Reshaping a minibinder against RimM

Our target was RimM from Nitrobacter hamburgensis, a maturation factor that helps assemble the small ribosomal subunit. The site was a stretch of beta strands and connecting loops, with exposed aromatic and aliphatic side chains bordered by charged ones.

The target sequence was: MTARVCVARIGAAHGLRGEVRLWTFTEDPIAVTRYGSLSTKDGARQFEVTHAREVKDYLVATLTGVTTREEAERLNGTDLYVARDKLPATDEGEFYHADLIGLAAVDVAGKPLGTVAAIHNFGAGDIIEIAPAHGPTLMLPFTDAVVPTVDIAGGRVVIEMPGEIDGDTPDQA

The starting design, a 72-residue minibinder with three helices, was: SEEEMREKLIEIMMKFVRRIQEYLREGGGFSEDVLAEILKDLRDELKKNGVPEKQERRMLAFLKYLFFRLAR

Backbone model:
């Protein structure tokens, strides 16, 4: 099994001949035309981008085997993956903090916050994602100030929550 | 300084991450128009702070990815 990275999502159909909006997540948006085969999450289908032009924040692209608006519409929402080794380091999404995934996250008082779901690099820095037992995911800067302790052997990270949780009424401006 | 710029970029990224999360919490759903608006605002803020094009592209790419992952 080869590690794969999600590099794009197929959006709305464009025109009548099967073009799609292609929302790319790589640093160079047009790089998706150079990867060859792109696969769906389950690997059941594969596509190649045969033509693309950049339009603001997405591409208008032609995919192999997609020639009608109806099929393009059915593909809306489909994620496309490529083997990690085909990406430059900046686009791999890979993060060597893999041993942090799954650790328990607690605050400085020991209160459970959830489980580490991911560490995301956006170039200038990292974001730690914590999945709580209930409610929406927590996205926090992965800095020494916010994550003062990483205890892999003990199976947890300690989070210093931002100061706006100081017991006063939340500012709802 | 490089450290001050890095801290600023983290602050900016968190601002837009929070904006996406708030939008979704208030019942918002996936919308290409909403994503485009958010990306425009991020691009404008990065340009205002003199962010190199390469770093801008990385931050835009990440925010696109995050929106798609969090919005259903």
């Amino acid at each position: 099994m080869t590690a794969r990275v999600c590099v794009a999502r197929i959006g709305a159909a464009h025109g009548l001949r099967g073009e799609v909006r292609l929302w790319t997540f790589t640093e160079d948006p047009i790089a998706v035309t150079r990867y060859g085969s792109l696969s769906t999450k389950d690997g059941a289908r594969q596509f190649e981008v045969t033509h693309a032009r950049e339009v603001k924040d997405y591409l208008v692209a032609t995919l192999t085997g997609v020639t009608t608006r109806e099929e393009a519409e059915r593909l809306n929402g489909t994620d496309l993956y490529v083997a990690r080794d085909k990406l430059p380091a900046t686009d791999e999404g890979e993060f060597y903090h893999a041993d942090l995934i799954g650790l328990a996250a607690v605050d400085v008082a020991g209160k459970p916050l959830g489980t580490v779901a991911a560490i995301h690099n956006f170039g200038a820095g990292d974001i730690i994602e914590i999945a709580p037992a209930h409610g929406p995911t927590l996205m926090l800067p992965f800095t020494d100030a916010v994550v003062p302790t990483v205890d892999i052997a003990g199976g947890r990270v300690v989070i210093e929550m931002p100061g706006e949780i100081d017991g006063d009424t939340p500012d709802q401006a | 300084s490089e450290e001050e710029m890095r801290e600023k970029l983290i602050e900016i990224m968190m601002k837009f991450v929070r904006r996406i999360q708030e939008y979704l919490r208030e019942g918002g759903g996936f919308s290409e128009d909403v994503l485009a608006e958010i990306l425009k605002d991020l691009r404008d803020e990065l340009k205002k702070n003199g962010v190199p094009e390469k770093q801008e592209r990385r931050m835009l790419a990440f925010l696109k990815y995050l929106f798609f992952r969090l919005a259903r």

Every structure and outcome here reflects a computed view of the interface, and none came from a laboratory measurement.

At the outset, the binder's first helix lay against a hydrophobic patch formed by the target's F122, I127, M139 and P141. The second helix met the target around W23 and D57, and the third spanned both regions. Each variant was made from the best design so far, which I'll call the parent sequence, and mutations always refer to the binder.

We begin in the third helix with R58K. In this variant, the binder's predicted hold on the target was about the same. Arginine had rested against the target's E27, T90 and G123 and hydrogen-bonded to N121. Lysine kept only E27 and G123, which suggests the other contacts were dispensable in this setting. The parent sequence stayed as it was.

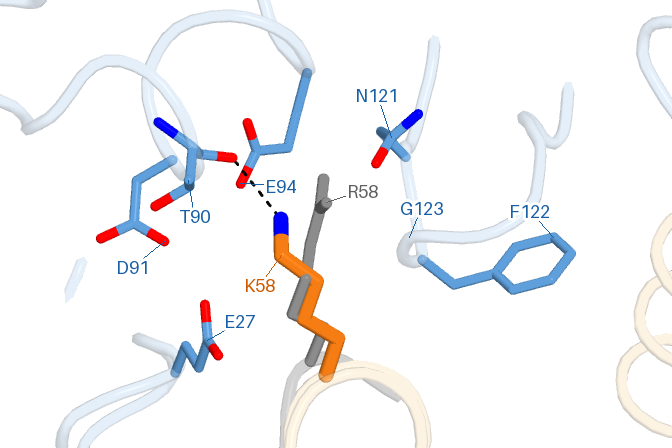
R58K is shown near target E27, T90, N121 and G123, with the old side chain gray, the new one orange and target residues blue. Each close-up shows one of several predicted models, with close polar atoms joined by dashes; the text counts only contacts that most of the models share.

M13Y, in the first helix, was predicted to make a looser binder than the parent sequence. Tyrosine kept methionine's contact with the target's F122 and also reached I127, but the binder's neighboring M14 lost the target's L140 and P141. The larger ring may have disturbed the packing around it, and methionine stayed.

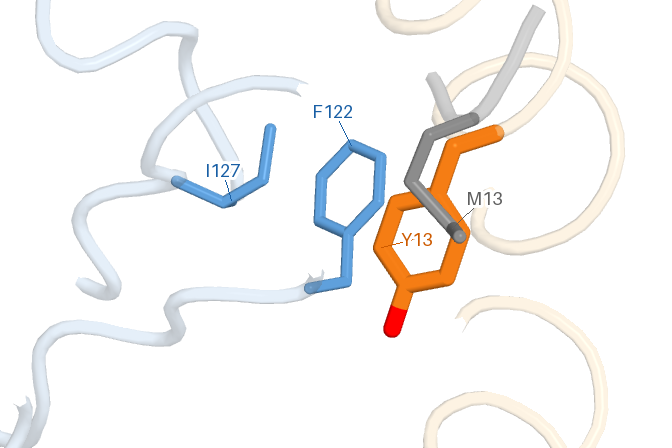
M13Y is shown with target F122 and I127.

Once Q21L, A36R and F68L were introduced together, the modelled interaction remained much as before. Leucine 21 still touched the target's M139 but could not hydrogen-bond to the T137 backbone. Arginine 36 reached the target's W23, though close to the like charge of R21. Leucine 68 lost the target's W23, kept R9 and F25, and added a backbone hydrogen bond to R9. Gains and losses may have cancelled, and none of the three was kept.

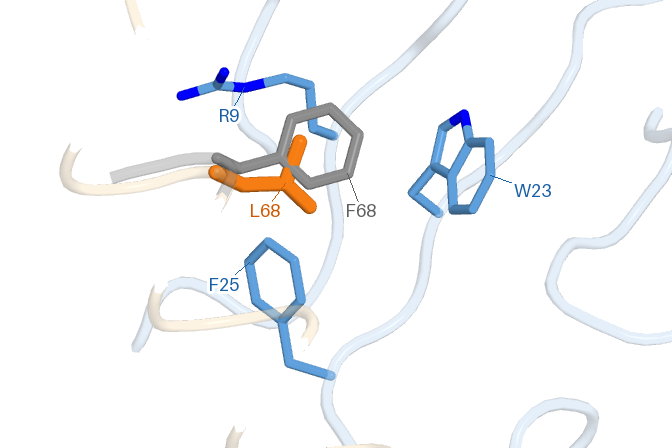
F68L is shown with target R9, W23 and F25.

In the R72Q variant, the computed hold on the target was stronger. The arginine at the binder's tail had no consistent partner, and glutamine only grazed the target's R9. Removing a positive charge near R9 might have eased repulsion, but the contacts alone don't explain the gain. This became the parent sequence.

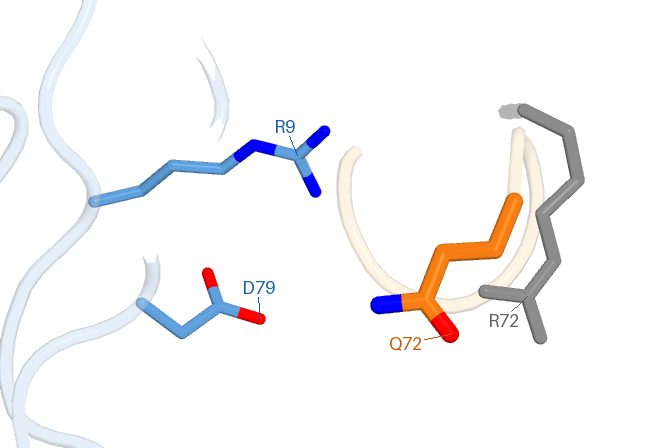
R72Q is shown with target R9 and D79.

M14L, in the first helix, gave a looser binder in the prediction and was dropped. Methionine had lain across the target's I127, M139, L140 and P141, and leucine lost L140. Meanwhile the target's I127 exchanged a contact with the binder's F62 for one with its M13. A flexible, unbranched chain probably followed this surface better.

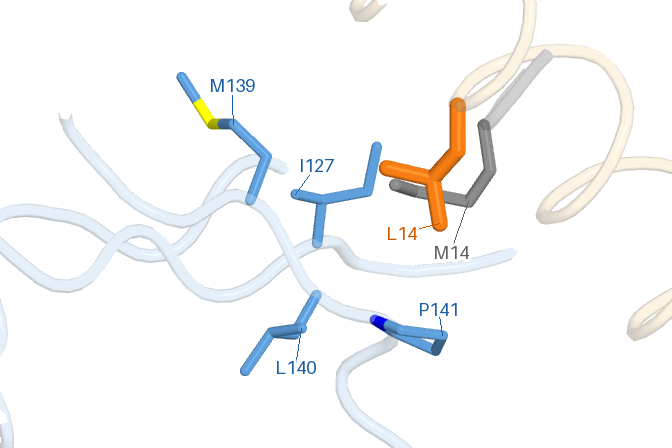
M14L is shown with target I127, M139, L140 and P141.

Once Q21Y, A61T and K64T were introduced, the predicted interaction weakened sharply. Tyrosine 21 kept the hydrogen bond to the target's T137 and traded packing against M139 for a bond to its backbone. Position 61 still touched the target's F25. Threonine 64 retained the target's W23 but lost F25, along with lysine's hydrogen bonds to the T24 and D57 backbones. That loss is a plausible cause, though the mutations weren't separated. All were discarded.

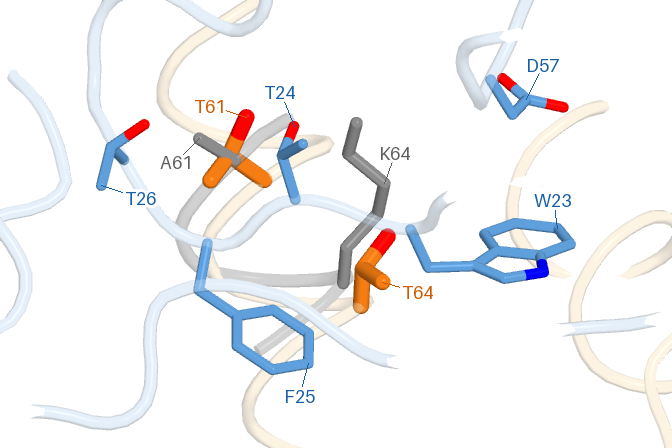
K64T and A61T are shown with target W23, T24, F25 and D57.

Y65L, in the third helix, was expected to bind more loosely than the parent sequence. Both side chains touched the target's F25, so the contacts offer no clear explanation. Perhaps an aromatic ring fitted against that phenylalanine better than leucine could. Tyrosine stayed.

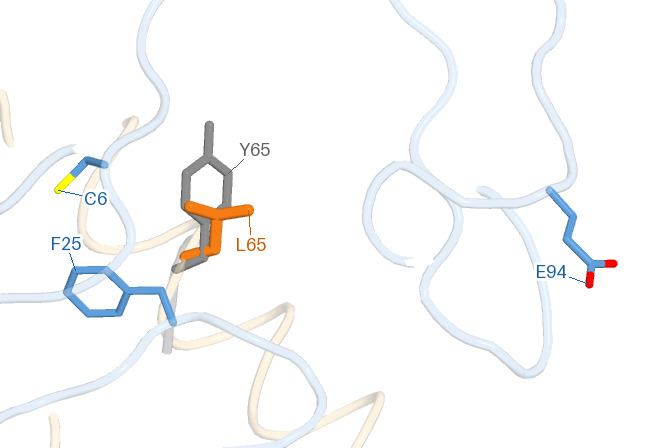
Y65L is shown with target C6, F25 and E94.

In the I10M variant, the binder's predicted grip was stronger. This first-helix position met the target's F122, G125 and P141 both before and after, while the binder's R6 and Q55 actually lost hydrogen bonds to the target's A124 backbone. Methionine may have settled more comfortably among the same neighbors, though the contacts don't show it. I10M joined R72Q in the parent sequence.

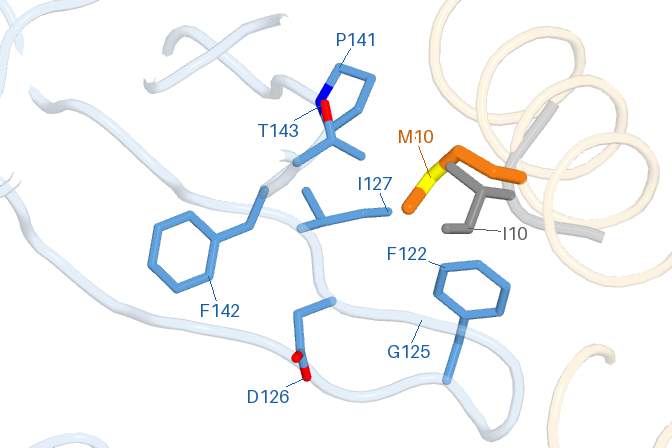
I10M is shown with target F122, G125, I127 and P141.

With K54R, K64I and Y65V in the third helix, the modelled interaction became far weaker. Arginine 54 added a salt bridge to the target's E27, and valine 65 still touched its F25. Isoleucine 64 lay against the target's W23 and F25 but had no amino group to bond with the T24 and D57 backbones. Losing those bonds and the tyrosine ring could both have hurt. The variant was set aside.

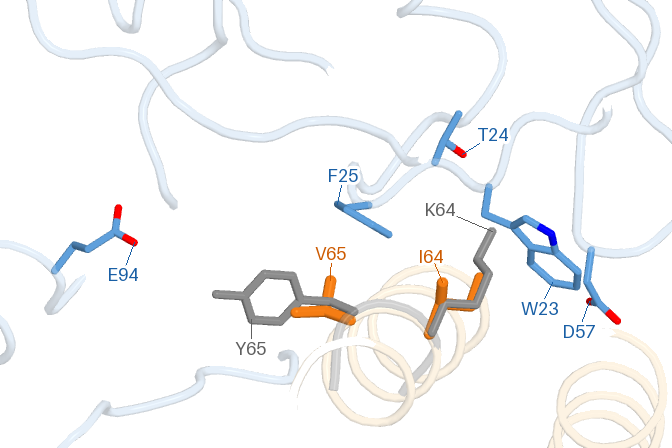
K64I and Y65V are shown with target W23, T24, F25 and D57.

K54G left the binder neither clearly tighter nor looser in the prediction. Lysine had leaned on the target's E27, which glycine scarcely reached, while the binder's Q55 regained its contacts with the target's A124. The lysine side chain seemed to contribute little, but the mutation brought no advantage and wasn't kept.

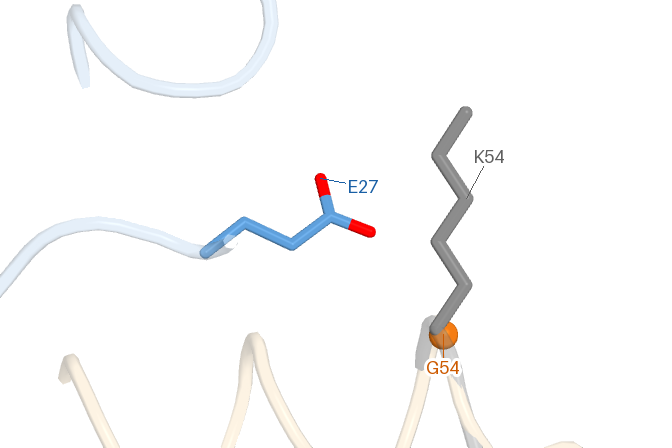
K54G is shown with target E27.

In the F62T variant, the computed hold on the target was stronger. Phenylalanine, midway along the third helix, had covered the target's H120, F122 and I127. Threonine kept F122 and hydrogen-bonded to the N121 backbone, while the binder's Y65, L66 and R69 all came against the target's H120. The smaller polar residue apparently satisfied a backbone group and let its neighbors close in. F62T was carried forward.

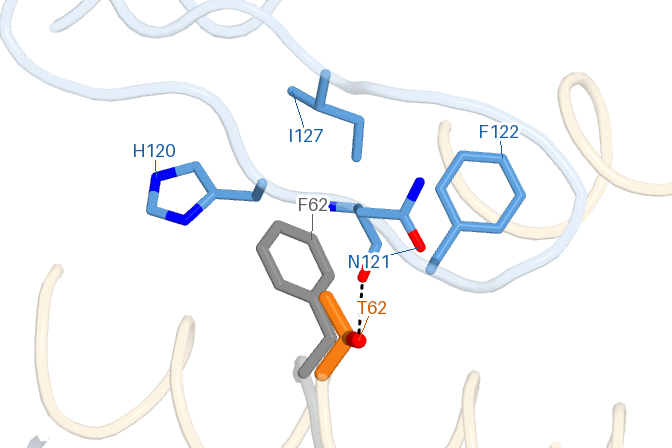
F62T is shown with target H120, N121, F122 and I127.

Once K64Q was introduced, the predicted interaction weakened. Glutamine preserved the packing against the target's W23 and F25 and the hydrogen bond to the T24 backbone, but lost the bond to D57. Here position 64 changed alone, suggesting that lysine's reach and charged tip mattered for bridging both backbone sites. That would also fit the earlier threonine and isoleucine variants. Lysine stayed.

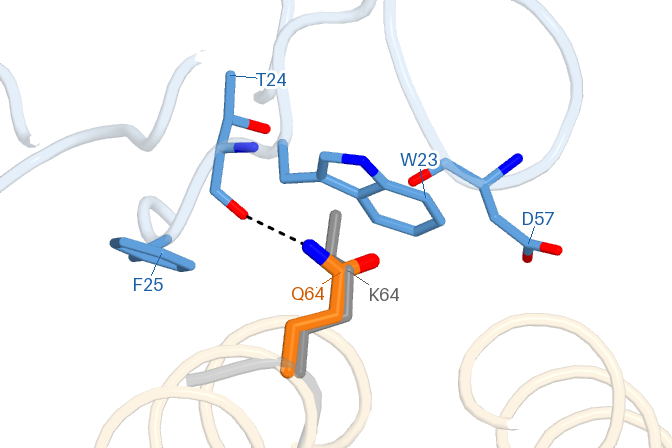
K64Q is shown with target W23, T24, F25 and D57.

In the Q21K variant, the modelled hold was essentially unchanged. Lysine maintained the hydrogen bond to the target's T137 backbone but no longer lay against M139, and the binder's R18 lost its bond to that methionine's backbone. This first-helix position seemed to allow some variation, and the parent sequence kept glutamine.

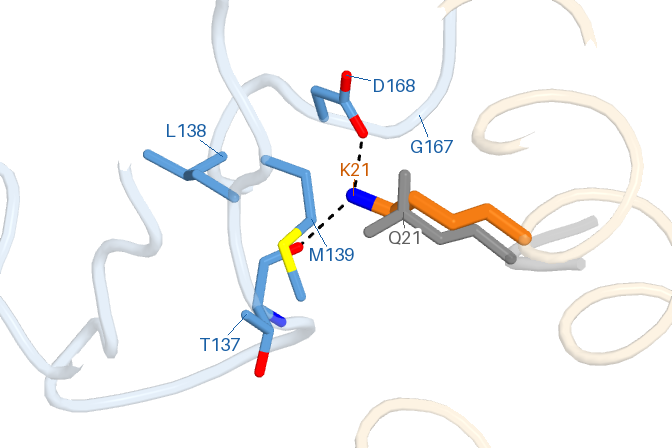
Q21K is shown with target T137, L138 and M139.

L35T, R58A and Y65S together were predicted to make a looser binder. Threonine 35 still met the target's W23. Alanine 58 gave up the target's E27 and the hydrogen bond to N121, and only brushed F122. Serine 65 kept the target's F25 but lost C6 and H120. Shortening the third helix's side chains probably removed useful coverage, though no single mutation can take the blame. None was retained.

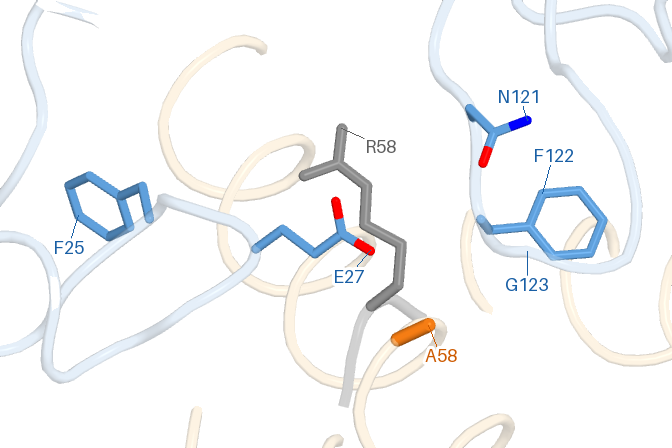
R58A is shown with target E27, N121 and F122.

Once K15R, F30P and L66I were introduced, the computed interaction strengthened. Position 15 in the first helix and position 30 in a loop had no lasting target contact before or after. Isoleucine 66 kept the target's H120 and added M139, while the binder's R69 left H120 and hydrogen-bonded to the target's A117 backbone. Better packing or a loop stiffened by proline could have helped, but the credit belongs to the set. All three entered the parent sequence.

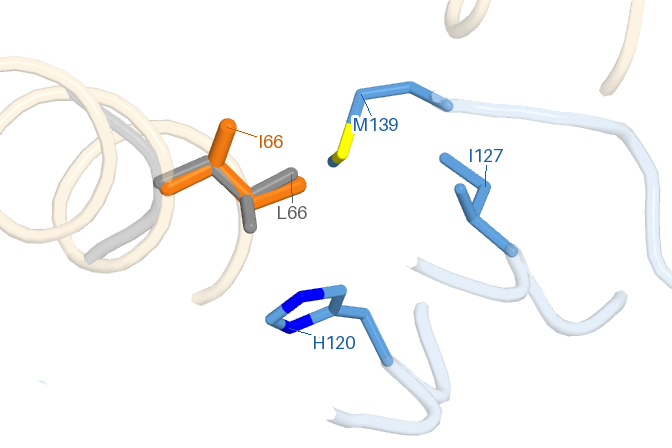
L66I is shown with target H120, I127 and M139.

In the variant with A36H, R58V and F68Q, the predicted hold was far weaker, and the binder sat differently on the target. Arginine 58 had touched the target's F122, bonded to the T90 and N121 backbones and paired with D91, whereas valine now lay against L138 and L140. Glutamine 68 lost the ring's contacts with the target's R9, W23 and F25, and histidine 36 found no stable partner. With the whole pose changed, the effects couldn't be untangled, and the parent sequence stood.

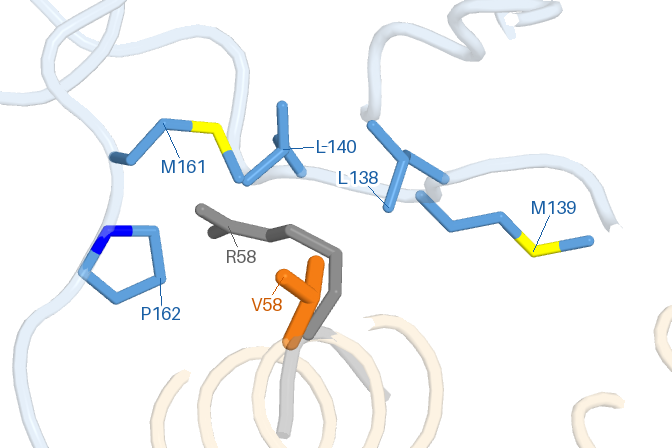
R58V is shown with target L138, M139 and L140, with the old binder laid onto the new pose.

The best design overall therefore carried I10M, K15R, F30P, F62T, L66I and R72Q. It was predicted to be far better than the starting design, and its interface was modelled with confidence.

Its sequence was: SEEEMREKLMEIMMRFVRRIQEYLREGGGPSEDVLAEILKDLRDELKKNGVPEKQERRMLATLKYIFFRLAQ

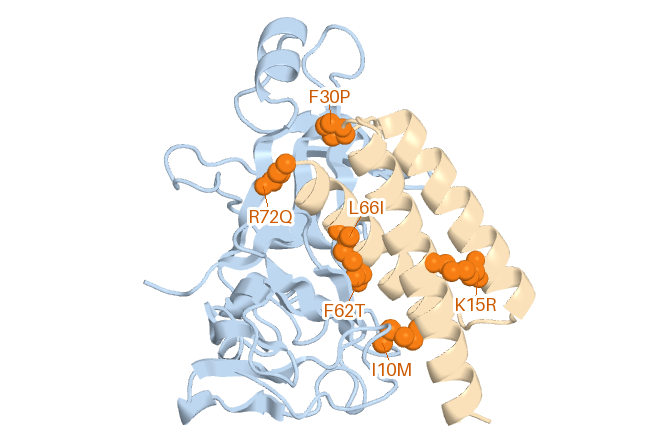
The whole final complex is shown with the target pale blue, the binder pale orange and the side chains that differ from the start as orange spheres.

So what did this target want from a binder? On the target's hydrophobic patch around F122, I127 and P141, the predictions favored flexible methionines at binder positions 10, 13 and 14. Beside the target's H120 and N121, they favored a small hydrogen-bonding threonine at binder position 62, with isoleucine at 66 supported only as part of a group. Around the target's F25, they favored tyrosine at binder position 65 and lysine at 64, which bridged the target's T24 and D57 backbones.

A long, positive side chain at binder position 58 and a hydrophobic one at 68 also seemed preferred, although the evidence against alternatives came from combined mutations. The binder's E32 and R43 formed salt bridges with the target's R21 and D57 but were never varied. Binder positions 21 and 54 allowed some freedom, and glutamine was preferred to arginine at 72. Above all, the predictions argued against a bulky ring at 13, a branched leucine at 14, replacing the lysine at 64, or giving up the aromatic ring at 65.